Side-chain choices in a nanobody against a RelE/ParE toxin

The target is an archaeal type II toxin-antitoxin system RelE/ParE family toxin, possibly a single domain of it: MWELKETEEFEVQFHRLSGDIQERFEEQFKQVQEDPYSIGKPLGYKWFRELKNGGIRVYYLIYDEQVLVLFVGTSDKKNQQTVINIIKHNLKMFKDFIEKGEKKL

The starting nanobody, numbered sequentially along its chain, is: QVQLVESGGGLVQAEGSLRLSCLVSGDLFSIRLLGWYRQAPGKQREFVARIDRDGSTEYADSVRGRFTISKDNSKKTLYLQMGSLQPEDTAVYYCRLYRLISYWGQGTQVTVSS

Backbone model:
């Protein structure tokens, strides 16, 4: 099973969504946990994917070596490209964070 | 680990009141969406109420105006104040901490007699 993690930014964005939307995404997160490549739309890279429910998108990155998925942002349809661009700009930062901050306490 | 423990259930007369509590051990209580669900015998678990990090609330239509969800971040405790209780409110009540995959309590029985 893959480990699921979320950034602080994702925590704020996602957990402010309506409970109904969060529940719909949770069913998809269970599928991501089993195989993150079997679900989600690739966004130019096979390891950068989008889930969608009710006009809301959730973005995640797959780290094969760590067997880990990092949830990094949400958007509506209107802000989709803006959020995708921000995530792409920060890919090195996310990777460094996962490699440095992966110590389990 | 995160653990959720409900309490405050019991037997109450119709039109009575009850206050449920859910103690959440672990971090992240103050920043998560939290909720109450219930399950009557032979029925599916249904949404009752939820409260977000800034205190905004949502209620099922069947309980709006009778139930009040609240929380105390310092005590890491979620509450459900139930008023004007009816026999139809009889169920096991569960608290939920929303995560990527949510945590659930084991439930507390509420029985409303006519």
């Amino acid at each position: 099973m893959w480990e699921l993690k979320e950034t602080e930014e994702f925590e704020v964005q996602f957990h402010r969504l309506s409970g109904d939307i969060q529940e719909r995404f949770e069913e998809q997160f269970k599928q991501v946990q089993e195989d993150p490549y079997s679900i989600g739309k690739p966004l130019g890279y096979k390891w950068f994917r989008e889930l969608k429910n009710g006009g809301i998108r959730v973005y995640y990155l797959i780290y094969d070596e760590q067997v880990l998925v990092l949830f990094v942002g949400t958007s509506d349809k209107k802000n989709q490209q803006t959020v995708i661009n921000i995530i792409k700009h920060n890919l090195k930062m996310f990777k460094d964070f996962i490699e440095k901050g992966e110590k389990k306490l | 680990q995160v653990q959720l423990v409900e309490s405050g259930g019991g037997l109450v007369q119709a039109e009575g009141s009850l206050r449920l509590s859910c103690l959440v051990s672990g971090d992240l209580f103050s920043i998560r969406l939290l909720g109450w669900y219930r399950q009557a015998p032979g029925k599916q678990r249904e949404f009752v109420a939820r409260i977000d990090r800034d205190g905004s609330t949502e209620y099922a239509d069947s309980v709006r105006g009778r139930f009040t969800i609240s929380k105390d971040n310092s005590k890491k405790t979620l509450y459900l104040q139930m008023g004007s209780l009816q026999p139809e409110d009889t169920a096991v009540y569960y608290c939920r901490l929303y995560r990527l995959i949510s945590y659930w309590g084991q439930g507390t029985q509420v029985t409303v007699s006519s």

None of these binders has been made or tested, so every structure and binding effect described is a computed prediction.

What happens with L28H + R32H, both in the binder's CDR1? The design is expected to be a much stronger binder and becomes the running best. Binder L28 only grazes target E11, whereas H28 hydrogen bonds to it. Binder H32 gives up the arginine's salt bridges to target E6 and E11 and its hydrogen bond to H15, but it hydrogen bonds to E11 and still rests against E11 and H15. Histidine's compact polar ring may suit this helix surface, though neither substitution can be credited alone.

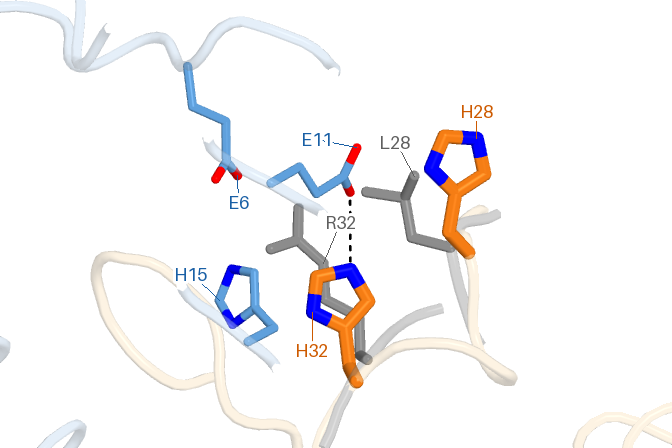
L28H + R32H near target E6, E11 and H15, with old side chains in gray, new ones in orange and target residues in blue. Each close-up shows one of several predicted models, with close polar atoms joined by dashes; the discussion ignores those that don't recur across predictions.

How does R96W + L100I in CDR3 fare? A much weaker binder is expected, and the running best stands. Binder R96 forms salt bridges with target E23 and E26, while L100 nestles among target L4, E6, F10, F29 and F71. Tryptophan cannot replace the charge, and isoleucine branches closer to the backbone, which may spoil the fit. The variant cannot be placed reliably on the target, so both explanations are inferences.

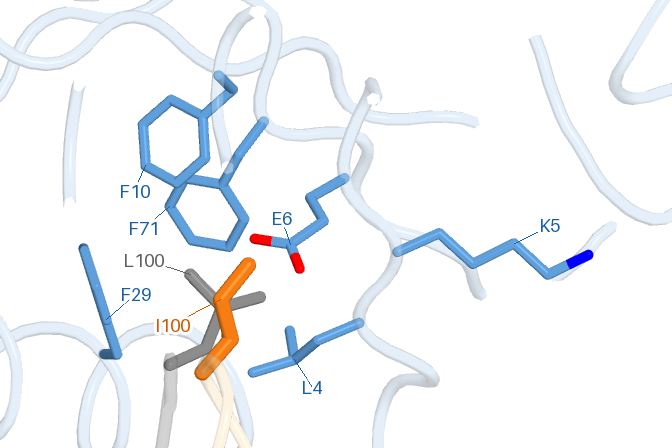
L100I among target L4, K5, E6, F10, F29 and F71.

What about I31R in CDR1 with S102D in CDR3? I31R + S102D is expected to be a much weaker binder and is dropped. In the running best, binder I31 leans on target E11, and S102 hydrogen bonds to target E26 through both backbone and side chain. Aspartate would put a negative charge beside that glutamate, and arginine may be too long for position 31. With no dependable model of the complex, the cause stays open.

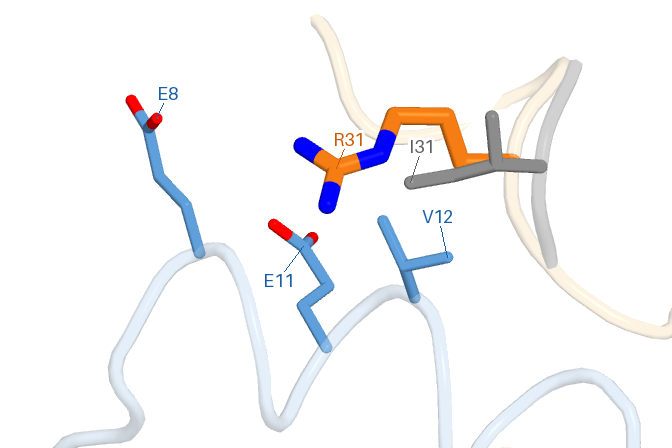
I31R near target E8, E11 and V12, with the variant overlaid on the earlier design's pose.

What does L33I, an exchange of isomers in CDR1, do? It is expected to give a much weaker binder and is not kept. Binder L33 only brushes target G19 and Q22, and I33 is similarly loose against H15, L17 and Q22. Binder Y98 and R99 even gain contacts, so the interface does not explain the loss. Isoleucine's branching may disturb how the binder supports its loops.

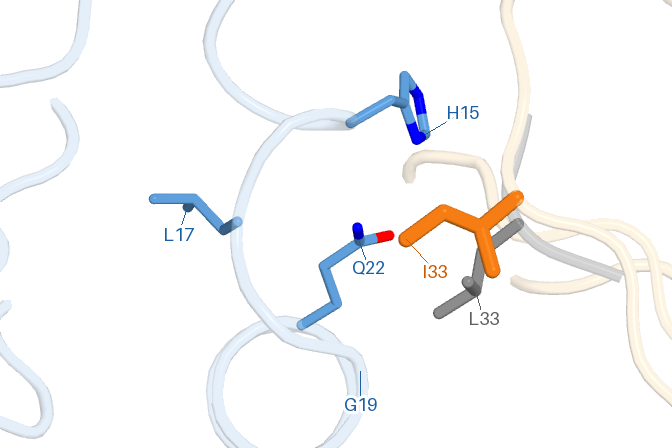
L33I beside target H15, L17, G19 and Q22.

How does R53Q in CDR2 compare? It is expected to be about as strong a binder as the running best, which stays in place. Binder R53 lies against target R16, bringing like charges together. Glutamine keeps the contact and removes that repulsion, but the relief apparently counts for little here.

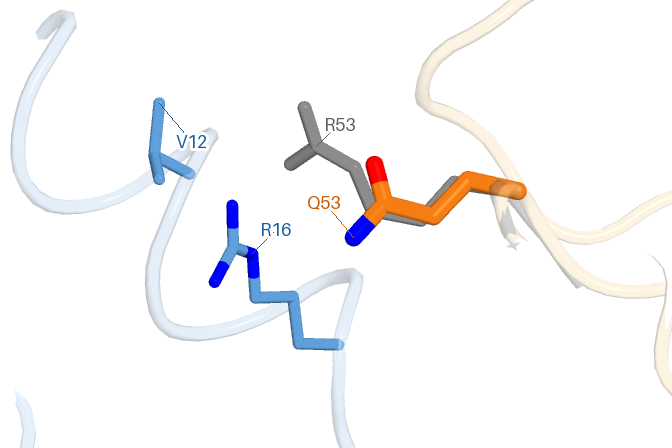
R53Q near target V12 and R16.

What follows from R99G in CDR3? Expected binding is essentially unchanged, and the substitution is not adopted. Binder R99 has a salt bridge to target E6, while glycine merely skims F14 and E26. In this design, that bridge seems dispensable.

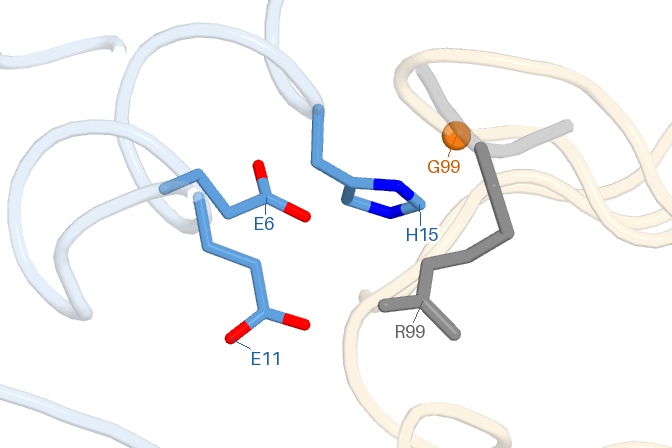
R99G with target E6, E11 and H15.

What does H32S, a second substitution at this CDR1 position, bring? The design is expected to be a stronger binder and becomes the running best. Binder S32 makes no lasting contact, giving up the histidine's hydrogen bond to target E11 and its packing against E11 and H15. Binder R99, however, now adds a salt bridge to E11 and settles against H15. The small serine plausibly makes room for the arginine to take over this patch.

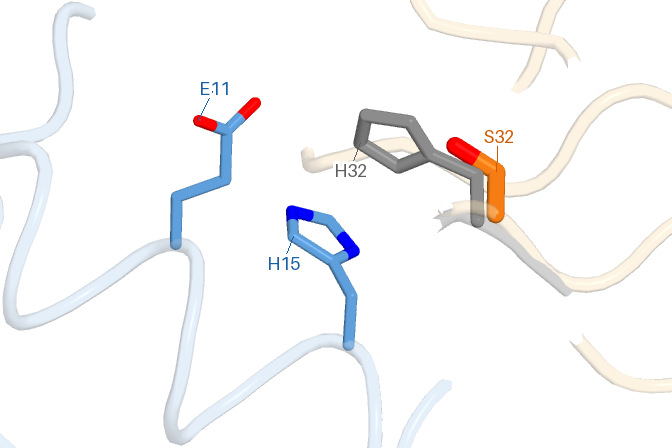
H32S beside target E11 and H15.

What is the effect of I31T in CDR1? This design is expected to be a weaker binder, so I31 stays. The binder's isoleucine sits against target E11, whereas threonine makes only glancing contact with E11 and H15. A glutamate has a hydrocarbon stem as well as a charged tip, and the smaller, more polar threonine probably covers it less well.

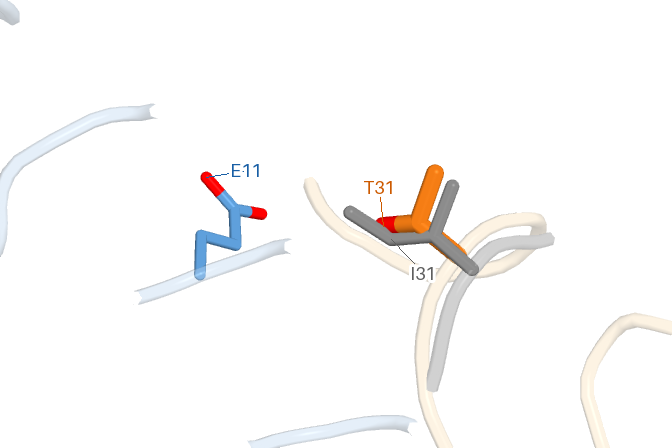
I31T next to target E11.

How does L33I fare now that the binder carries S32? Again a much weaker binder is expected, and leucine is retained. Binder I33 lightly touches target L17, S18, G19 and Q22, much as L33 does G19 and Q22. The contacts still offer no explanation, but the repeat suggests that side-chain shape matters here with either neighbor.

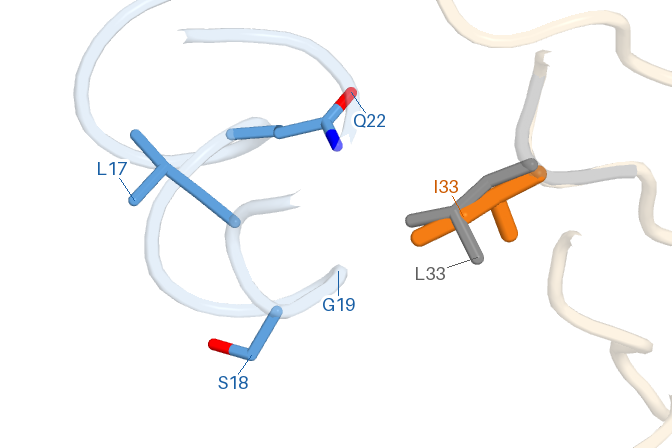
L33I near target L17, S18, G19 and Q22.

What does R53Q + R99G do across CDR2 and CDR3? The pair is expected to make a much weaker binder and is set aside. Binder Q53 only grazes target V12, H15 and R16. G99 forfeits the salt bridges to target E6 and E11 and the packing against H15, and new contact between binder L33 and target Q22 does not compensate. Each substitution was neutral alongside H32, so the larger role R99 has acquired is a plausible cause, though this pair cannot establish it.

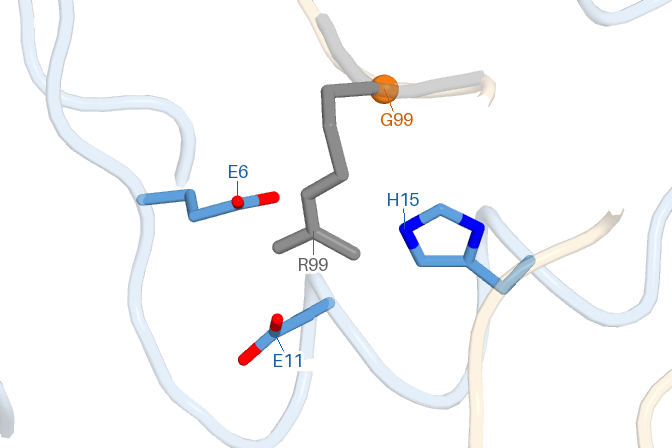
R99G alongside target E6, E11 and H15.

And L33I + R53Q, spanning CDR1 and CDR2? It is expected to be a much weaker binder, leaving the running best unchanged. No reliable bound arrangement emerges to compare with binder L33's light touch on target G19 and Q22 or R53's contact with R16. L33I is costly by itself and could account for the result.

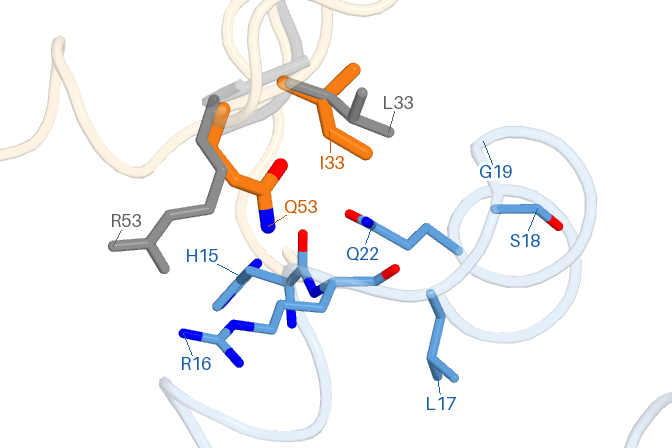
L33I + R53Q near target H15, R16, G19 and Q22, with the variant superimposed on the earlier design's pose.

How does L33I + R99G, in CDR1 and CDR3, turn out? This design too is expected to be a much weaker binder and is discarded. Binder I33 now presses against target H15, and L100 reaches K5, but G99 loses the bridges to E6 and E11. Binder I31 also leaves E11, and R50 loses its salt bridges to target D20 and E23. Changes so far from the substituted sites suggest that the whole binder sits differently.

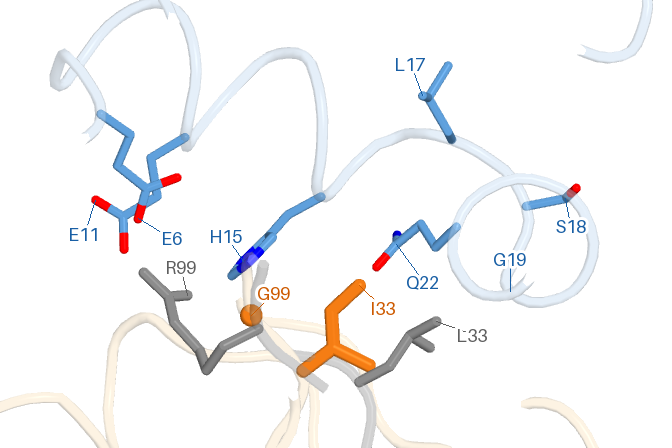
L33I + R99G with target E6, E11, H15, G19 and Q22.

What happens when R96F + R99A replaces two CDR3 arginines? The expectation is a much weaker binder, and both arginines stay. Binder R96 pairs with target E23 and E26, and R99 with E6 and E11. Neither phenylalanine nor alanine can balance those acids, which is a likely reason, although the variant has no trustworthy placement to confirm it.

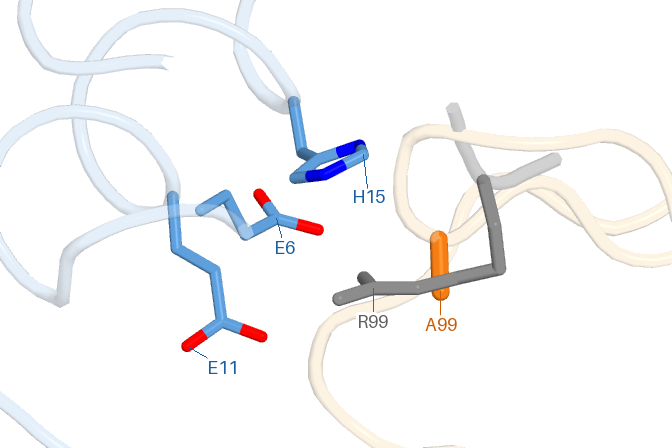
R99A near target E6, E11 and H15, with the variant laid over the earlier design's pose.

What does R99G do alone in the running best, with S32 present? It is expected to be a much weaker binder and is not carried forward. Binder G99 only skims target F14, H15 and E26, leaving E6 and E11 without the arginine's charge. The same substitution was neutral when binder H32 engaged E11 and H15. With serine there, R99 seems to have no backup, which shows how one substitution can change the cost of another.

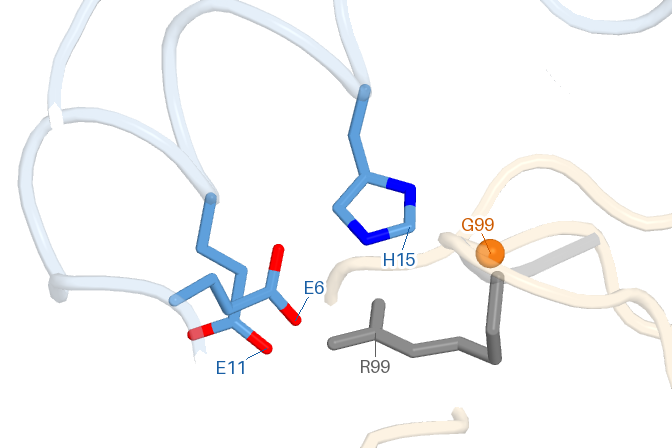
R99G and target E6, E11 and H15.

How does I31E + L100P, in CDR1 and CDR3, compare? A much weaker binder is expected, so neither substitution is kept. Glutamate at binder position 31 would face the like charge of target E11. Proline would restrict the CDR3 backbone and lacks leucine's reach toward target L4, F10, F29 and F71. Either could be responsible, since the variant's position on the target is uncertain.

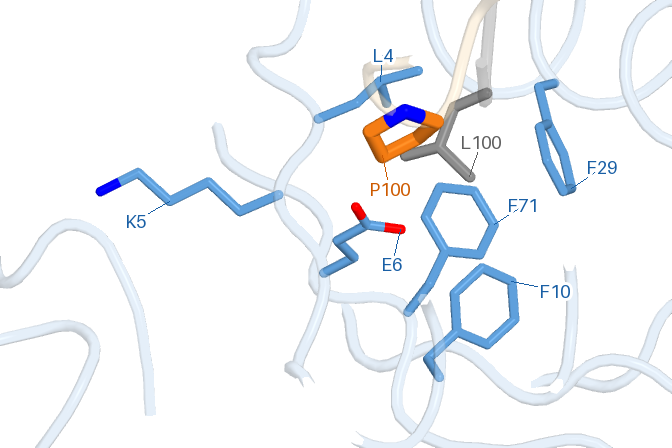
L100P among target L4, K5, E6, F10, F29 and F71.

What comes of R50H + Y98H, in CDR2 and CDR3? The design is expected to be a much weaker binder, and the running best holds. Binder R50 lies over target G19 and bridges to D20 and E23, while Y98 rests against E23 and hydrogen bonds to it. Histidine is shorter than either and usually uncharged, so it may fail to reach or balance these acids. No credible complex is available to check this.

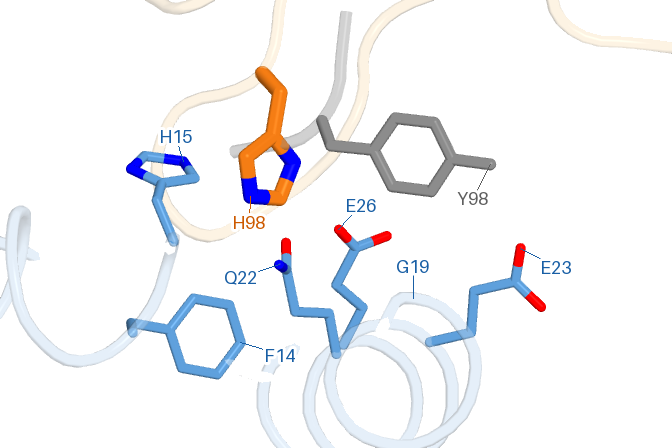
Y98H near target F14, H15, G19, Q22, E23 and E26.

What about R99Q + I101K within CDR3? This pair is expected to give a much weaker binder and is dropped. Glutamine lacks the charge that binder R99 offers target E6 and E11. Binder I101 fits against target L4, F29 and K30, where lysine would bring a charge to a greasy patch beside another lysine. The variant finds no convincing placement, and the two effects cannot be separated.

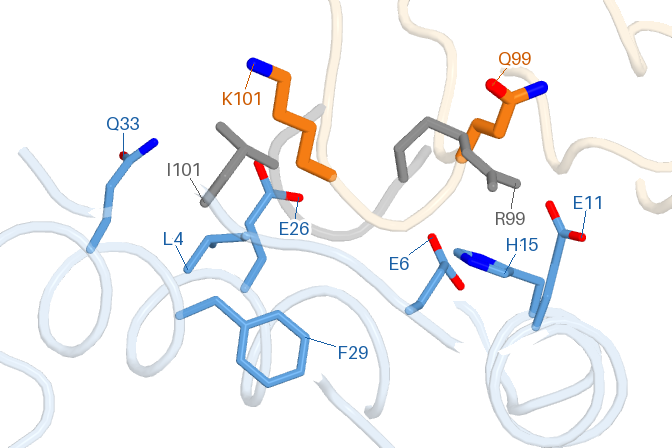
R99Q + I101K near target L4, E6, E11, H15 and F29, with the variant overlaid on the earlier design's pose.

How does R53Q + S56N in CDR2 fare? It is expected to be a stronger binder and becomes the running best. Binder Q53 stays against target R16 and now hydrogen bonds to it, replacing a repulsion with an attraction. Neither S56 nor N56 makes steady contact with the target. R53Q alone was neutral in an earlier design, so N56 may help indirectly, and the gain belongs to the pair.

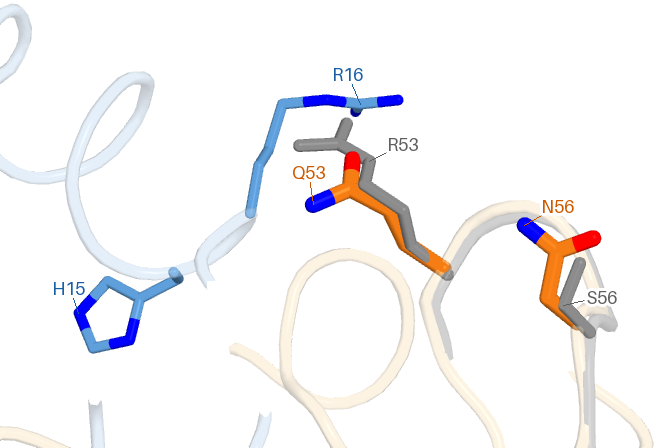
R53Q + S56N near target H15 and R16.

What does Y98F + R99Y do in CDR3? It is expected to be a much weaker binder and is not adopted. Phenylalanine lacks the hydroxyl with which binder Y98 can hydrogen bond to target E23, and tyrosine cannot reproduce R99's salt bridges to E6 and E11. Those losses are plausible causes, but the variant's binding geometry is unresolved.

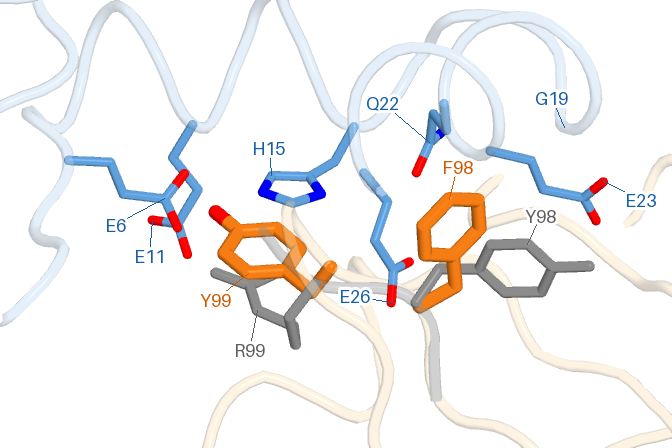
Y98F + R99Y near target E6, E11, H15 and E23, with the variant superimposed on the earlier design's pose.

The best design overall carries L28H + R32S + R53Q + S56N. It is expected to be a much stronger binder than the start, and its interface is modelled with confidence. Its sequence is: QVQLVESGGGLVQAEGSLRLSCLVSGDHFSISLLGWYRQAPGKQREFVARIDQDGNTEYADSVRGRFTISKDNSKKTLYLQMGSLQPEDTAVYYCRLYRLISYWGQGTQVTVSS

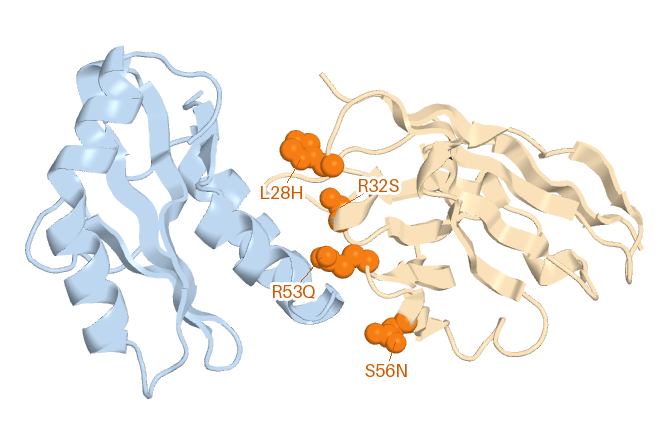
The whole final complex, with the target pale blue, the binder pale orange and side chains that differ from the start as orange spheres.

The predictions favor a binder that meets this target's acids with positive charges and hydrogen bond donors. Binder R50 pairs with target D20 and E23, R96 with E23 and E26, and R99 with E6 and E11. Binder Y37 and Y98 hydrogen bond to E23, S102 to E26, and H28 to E11. A small serine at position 32 is favored, provided R99 is there to cover E11 and H15. Opposite target R16, the favored design offers a neutral Q53, introduced together with N56, and an acidic D54 that forms a salt bridge.

The predictions also favor keeping binder L100 and I101 against the hydrophobic patch around target L4 and F29, and I31 against E11. They disfavor isoleucine at 33, threonine at 31, and removing R99 once serine occupies 32. Designs that add acids near the target's glutamates, replace R50, R96 or Y98, or alter L100 or I101 are also expected to be much weaker binders, but those substitutions were tried only in pairs, so their individual costs remain uncertain.